The target is the acylamino-acid-releasing enzyme-like N-terminal domain-containing protein from Saccharolobus solfataricus.

Target sequence: MEYSELIKLLEETVRIPFYAILGKLKNNLIYLATSEGEISIYALIGGKNVKLTKSPIAISTRPKSSLDFIPFARDVEKGKEIHAIHIANLKGEEFQIESPRVRISSLTYDDKRIVFTGSSQNETSLYVIENGKLSKLTTIPPFSFVFHQIISLERYCVSSFKRELI

Starting nanobody, numbered sequentially like the target: QVQLQESGGGLVQAGGSLRLSCAASGSSISGMSVGWYRQAPGKQRELVAAIESAGFIIYANSVKGRFTISRDNAANTVYLQMNSLKPEDTAVYYCNVTDIDEPGGVYDYWGQGTQVTVSS

In silico complex, binder last:
């Protein structure tokens, strides 16, 4: 194979689109897709593909079908995995709402709060954002993550890396 | 189909307070997202505060702790309580309501704006 043919193949390969279905917001399909090699959240609204976030995002969660917004995390320290929490809405707007200066590994939410796991140095903690206020709830084991099936506003599920989900 | 009328703007000294109101007519805004945006001369319109349709509340960092958004669905009205006002809060404030009508898409409604001027 000539070098020119290999280079052309690599250019075509890195432009292959990526799609992953996340779920729905208010019956609008929500999915991850690439834009110029970077992942963003998209919605299918009224038969049109709408980009909900700027590129790139770092971490997403499953949308709640009764809601019209989705939280996500973005790296704010140029690849140092120091994240900020954002939300995107079905108007195609995004807002940064907290910058906890931690590495976020998982998040979930309901109509009133966002709950996430965040790590700083050797400490991993469970955090909540509610009424525009960030709070640290408790320290938790490393590699813990929140479980998006938390149904009650007063309950959260946390699991460790041990392969068991609560 | 939704008409919005802002009121409560005006001139206030720094440190003072104002309460903005946005009365909606034509349709109920219950179940819709509501928000306040502002635009200072020569700047882009920016979010001040919002209540998403299910109740999640957002504030811009510059107004956290000073401003409170609320809604009264029975009165079909959105409010913005603005305390500890600063000269940099000077702008035209716009009420926004957004209806997400499945499968019809996303519909935005905007008021005409109300001027807030904070003197130093």

Nothing was measured in a laboratory, so every structure and outcome here is a computational prediction.

The first variant, S33E, replaced a CDR1 serine that hydrogen-bonded to the target's Asp68. Computed binding went down sharply, and the complex could not be modelled reliably. Glutamate probably brought an unwelcome negative charge, and extra length, up against the aspartate.

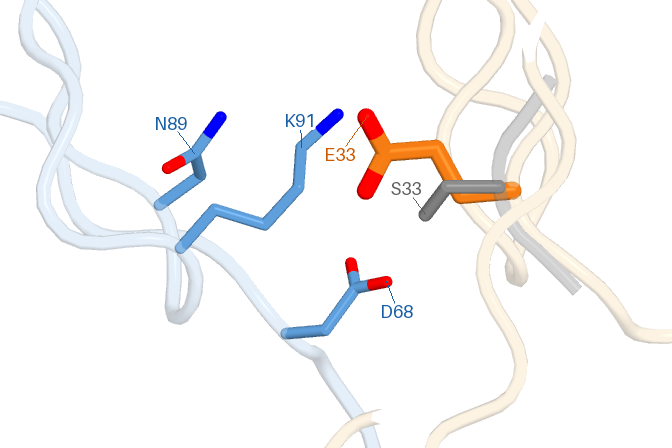
S33E near Asp68, Asn89 and Lys91, with the old side chain in gray, the new one in orange and target residues in blue. Only one of the repeated predictions is pictured each time, with dashes for its possible hydrogen bonds; the text goes by what most predictions agree on, which may be fewer bonds.

D108Y changed a CDR3 aspartate that formed a salt bridge with the target's Lys91. The variant ranked far lower and had no dependable binding position. Tyrosine cannot supply the negative charge, which was a likely cause, though its bulk may also have mattered.

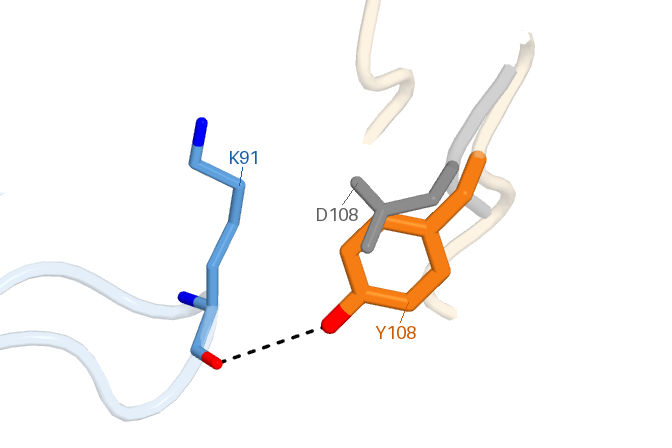
D108Y beside the target's Lys91.

S33T gave the binder's hydrogen-bond partner for target Asp68 an extra methyl group. Predicted binding was essentially unchanged. Threonine kept the bond, and contacts shifted a little in CDR3. The site apparently tolerated a small, neutral substitute, and the starting design remained the baseline.

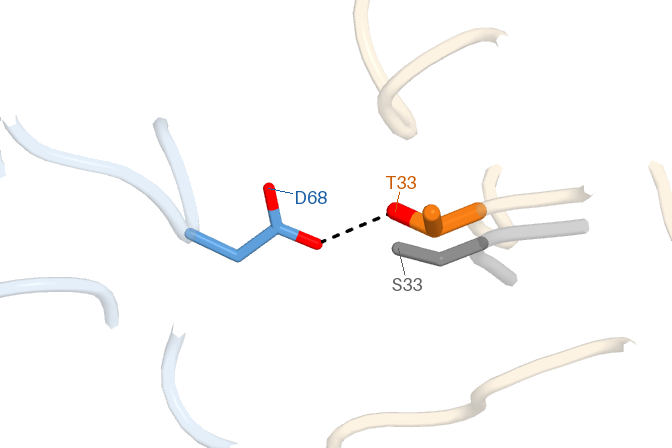
S33T beside the target's Asp68.

In CDR2, S53K replaced another serine hydrogen-bonded to the target's Asp68. This variant was predicted to bind much worse, and its placement was uncertain. Although lysine complements aspartate in charge, it may have been too long for a short-range bond, or repelled by the target's nearby Lys26.

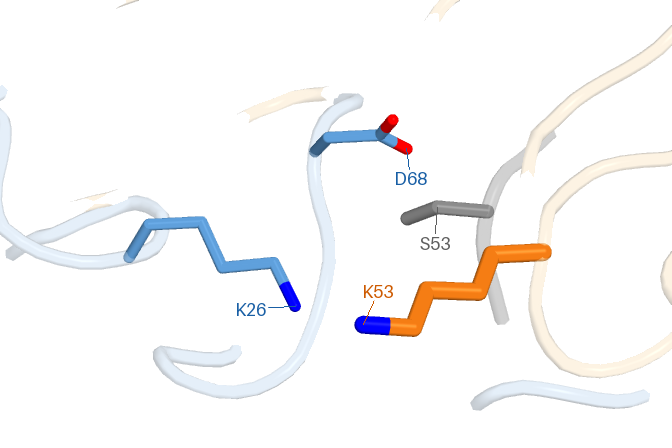
S53K with the target's Lys26 and Asp68.

G105T added a side chain to a CDR3 glycine that only grazed the target's Ile45. Computed binding went up, and this became the baseline. Thr105 made no persistent target contact. Elsewhere, binder Tyr59 came against target Gly132, and binder Glu102 left target Lys26. These contacts did not clearly explain the gain, but threonine may have steadied the loop.

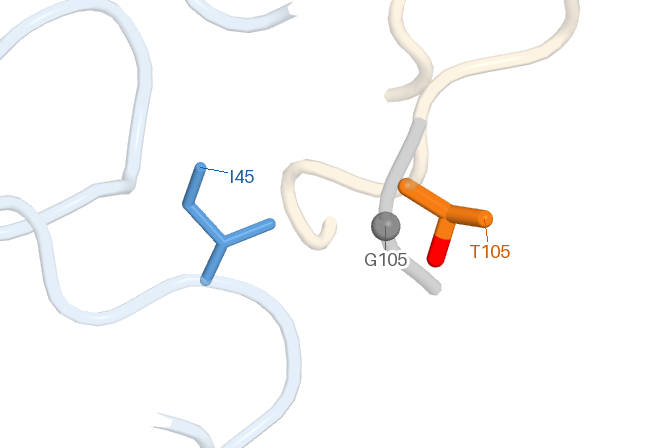
G105T near the target's Ile45.

S33A+E102P altered the binder serine bonded to target Asp68 and a CDR3 glutamate whose backbone hydrogen-bonded to target Asn27. The pair was predicted to bind more tightly, and both mutations were carried forward. Ala33 only brushed Asp68, and Pro102 had no lasting contact. However, the backbone of binder Ser53 now bonded to Asp68, and binder Gly104 made a backbone-to-backbone hydrogen bond with target Gly46. Binder Tyr59 and Ile100 lost contact with Gly132 and Asp68, respectively. The loops may have settled into a better fit, but neither mutation could be credited alone.

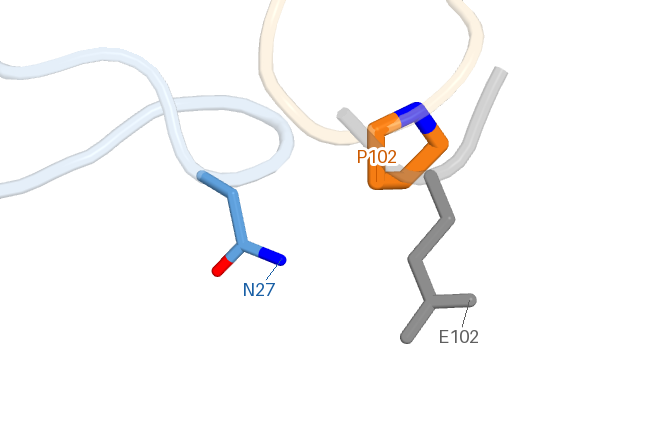
E102P near the target's Asn27.

G55S changed a CDR2 glycine at the edge of contact with the target's Asp111. It ranked far below the baseline, with no trustworthy model of the complex. So faint a contact did not explain this. Glycine may have allowed a turn that positioned the neighboring binder residue, Phe56.

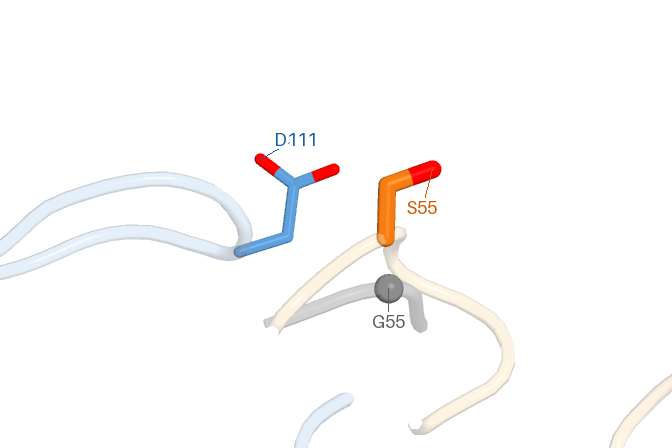
G55S laid onto the earlier design's pose, near the target's Asp111.

E52S removed a CDR2 glutamate that rested on the target's Phe69 and lay close to the like charge of its Asp68. The ranking hardly moved, and the baseline stayed. Ser52 still touched Phe69, so removing the charge was apparently not enough on its own.

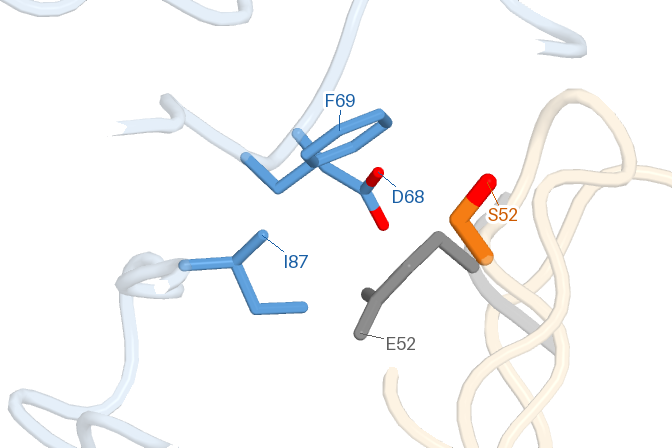
E52S with the target's Asp68, Phe69 and Ile87.

G104Y placed an aromatic ring on the CDR3 glycine whose backbone bonded to the target's Gly46. Predicted binding fell steeply, and no reliable arrangement emerged. A close approach between backbones probably depended on the small size or flexibility of glycine.

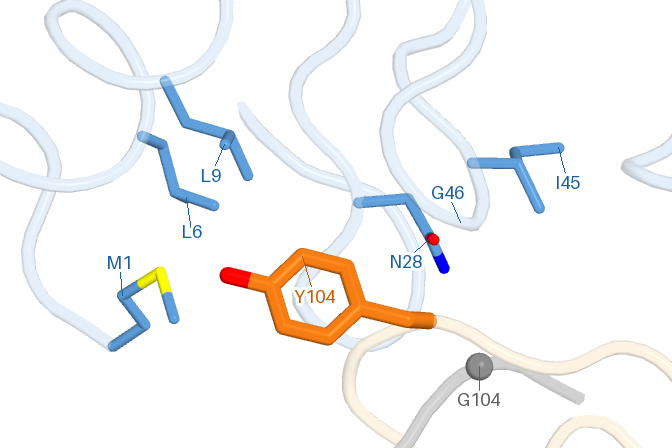
G104Y among the target's Met1, Leu6, Leu9, Asn28, Ile45 and Gly46.

E52F returned to the binder glutamate beside target Phe69 and Asp68. The variant was predicted to bind much more tightly and became the baseline. Phe52 lay against the target's Asp68, Phe69 and Ile87, while binder Ile58 gained contact with target Phe95 and Ile97. Since serine had also removed the charge without benefit, the gain probably came from the ring covering a hydrophobic patch.

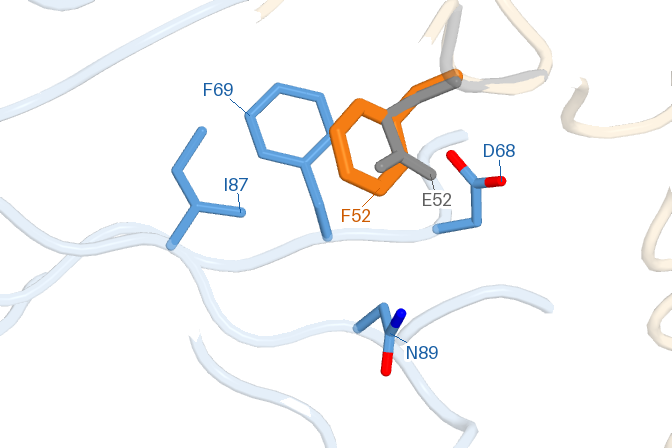
E52F with the target's Asp68, Phe69, Ile87 and Asn89.

F56K+N96Y changed residues in CDR2 and CDR3. Binder Phe56 had nestled among the target's Phe69, Ile87, Asp111, Lys112, Arg113 and Ile114, with a backbone-to-backbone bond to Asp111. Binder Asn96 had hydrogen-bonded to target Lys91. Together the mutations ranked far lower and left the binding position unresolved. Either a charge in the largely hydrophobic pocket or a bulky ring beside Lys91 could have been responsible.

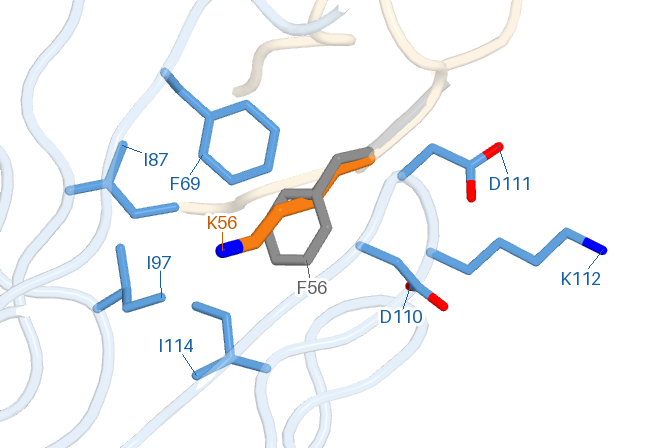
F56K laid onto the earlier design's pose, with target residues including Phe69, Ile87, Asp111 and Ile114.

D108L swapped the binder aspartate that lay against target Lys91, and formed a salt bridge with it, for a neutral residue of similar shape. Computed binding went down a long way. Leu108 still touched Lys91, and binder Tyr37 regained a hydrogen bond to that lysine, but the salt bridge was gone. Taken with D108Y, this suggested that the charge mattered more than simple contact.

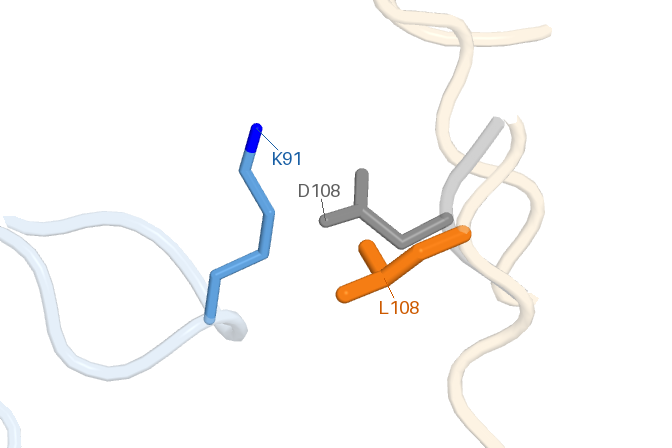
D108L beside the target's Lys91.

I58Y enlarged a CDR2 residue seated on the target's Phe95 and Ile97. It was predicted to bind about as well as the baseline and was not kept. Tyr58 held those contacts and reached target Ile87, while binder Tyr37 again bonded to Lys91. Isoleucine may already have covered this surface adequately.

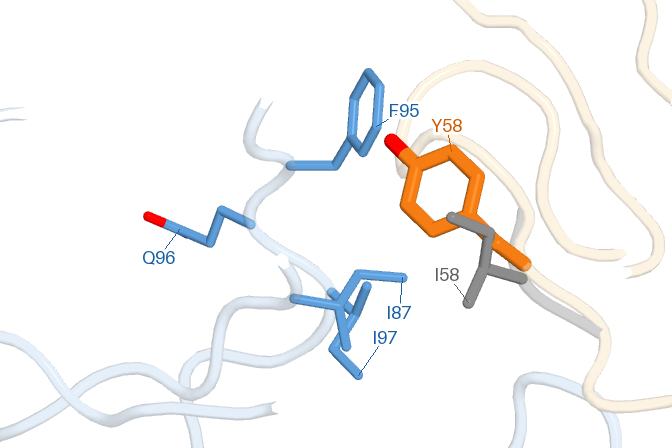
I58Y with the target's Ile87, Phe95, Gln96 and Ile97.

A33L+F56I enlarged the binder alanine that skimmed target Asp68 and replaced the ring in the pocket around target Phe69, Ile87 and Ile114. The variant was predicted to bind far more weakly and could not be placed with confidence. Leucine may have crowded Asp68, or isoleucine may have underfilled the pocket. The two effects could not be separated.

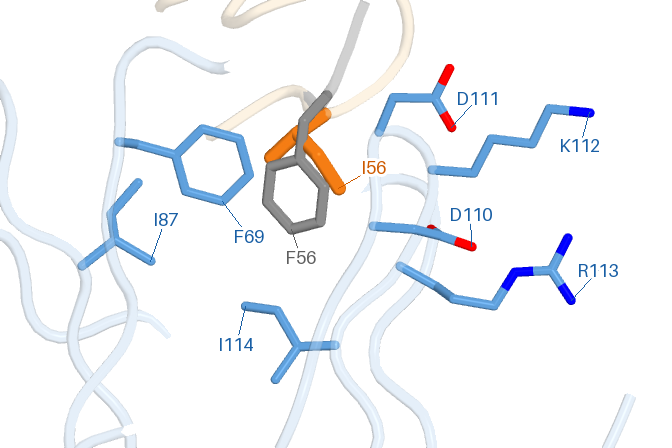
F56I with target residues including Phe69, Ile87, Asp111, Arg113 and Ile114.

I57K changed a CDR2 isoleucine in marginal contact with the target's Gly132. Computed binding stayed level, and the baseline was retained. Lys57 found no stable partner on the target, consistent with a side chain facing solvent.

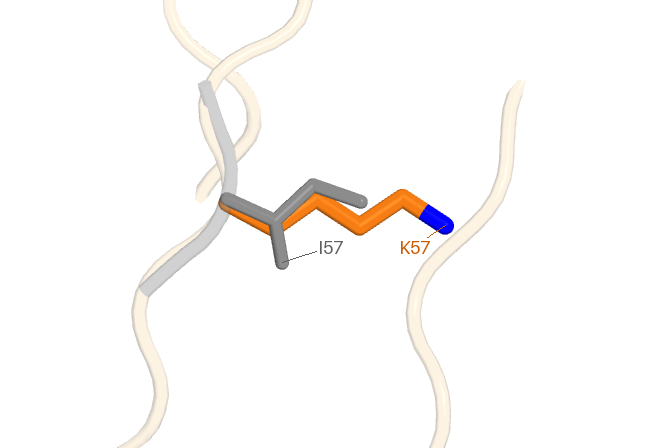
I57K, with no target residue close enough to be drawn.

I100P replaced a CDR3 isoleucine that leaned on the target's Lys26 and Leu90. It ranked about the same and was not carried forward. Pro100 kept Lys26 and exchanged Leu90 for Asp68, while binder Asp101 also reached Lys26. The gains and losses may have offset one another.

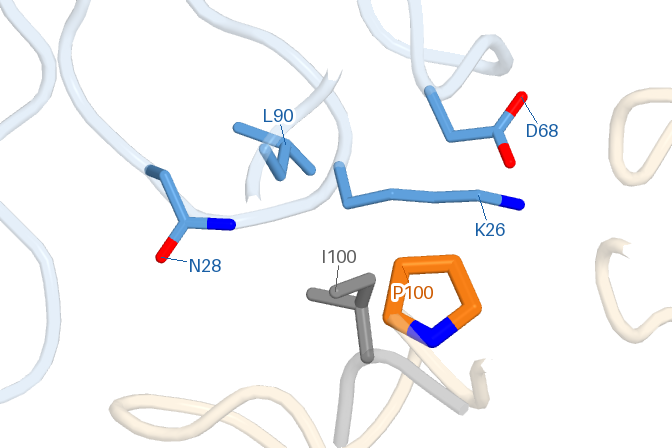
I100P with the target's Lys26, Asn28, Asp68 and Leu90.

The best design overall carried S33A+E52F+E102P+G105T. It ranked far higher than the start, and its interface was modelled with confidence.

Final sequence: QVQLQESGGGLVQAGGSLRLSCAASGSSISGMAVGWYRQAPGKQRELVAAIFSAGFIIYANSVKGRFTISRDNAANTVYLQMNSLKPEDTAVYYCNVTDIDPPGTVYDYWGQGTQVTVSS

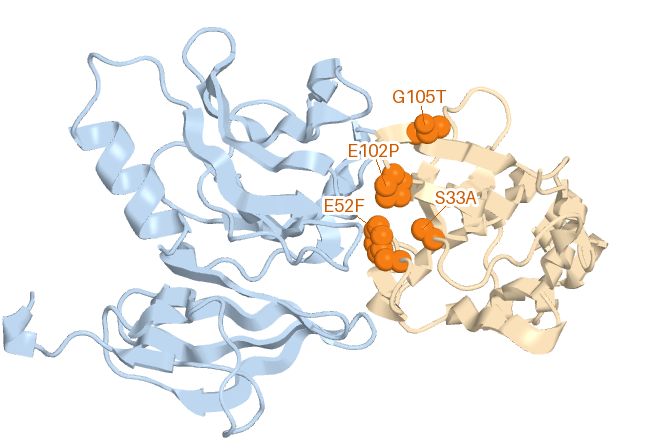
The final complex, with the target in pale blue, the binder in pale orange and side chains that differ from the start as orange spheres.

The predictions favored a binder that covered the target's hydrophobic surface at Phe69, Ile87, Phe95, Ile97 and Ile114. An aromatic ring at binder position 52 gave the largest gain, and either isoleucine or tyrosine served at 58. Phe56 appeared worth keeping, although it was only ever changed alongside another residue.

On the polar side, the predictions favored a negative charge at binder position 108 for target Lys91, which also bonded to binder Asn96 and Thr98. Target Asp68 was best met by small, neutral residues: serine at 53, and serine, threonine or, alongside Pro102, alanine at 33. Thr105 was favored without a steady contact of its own. Untested framework contacts completed the interface, pairing binder Tyr37, Leu47 and Lys64 with target Glu93, Phe95 and Glu98, respectively.

The changes to avoid, according to the predictions, were long charged side chains at binder positions 33 and 53, loss of the charge at 108, and replacement of binder Gly55 or Gly104, where the loops seemed to need glycine.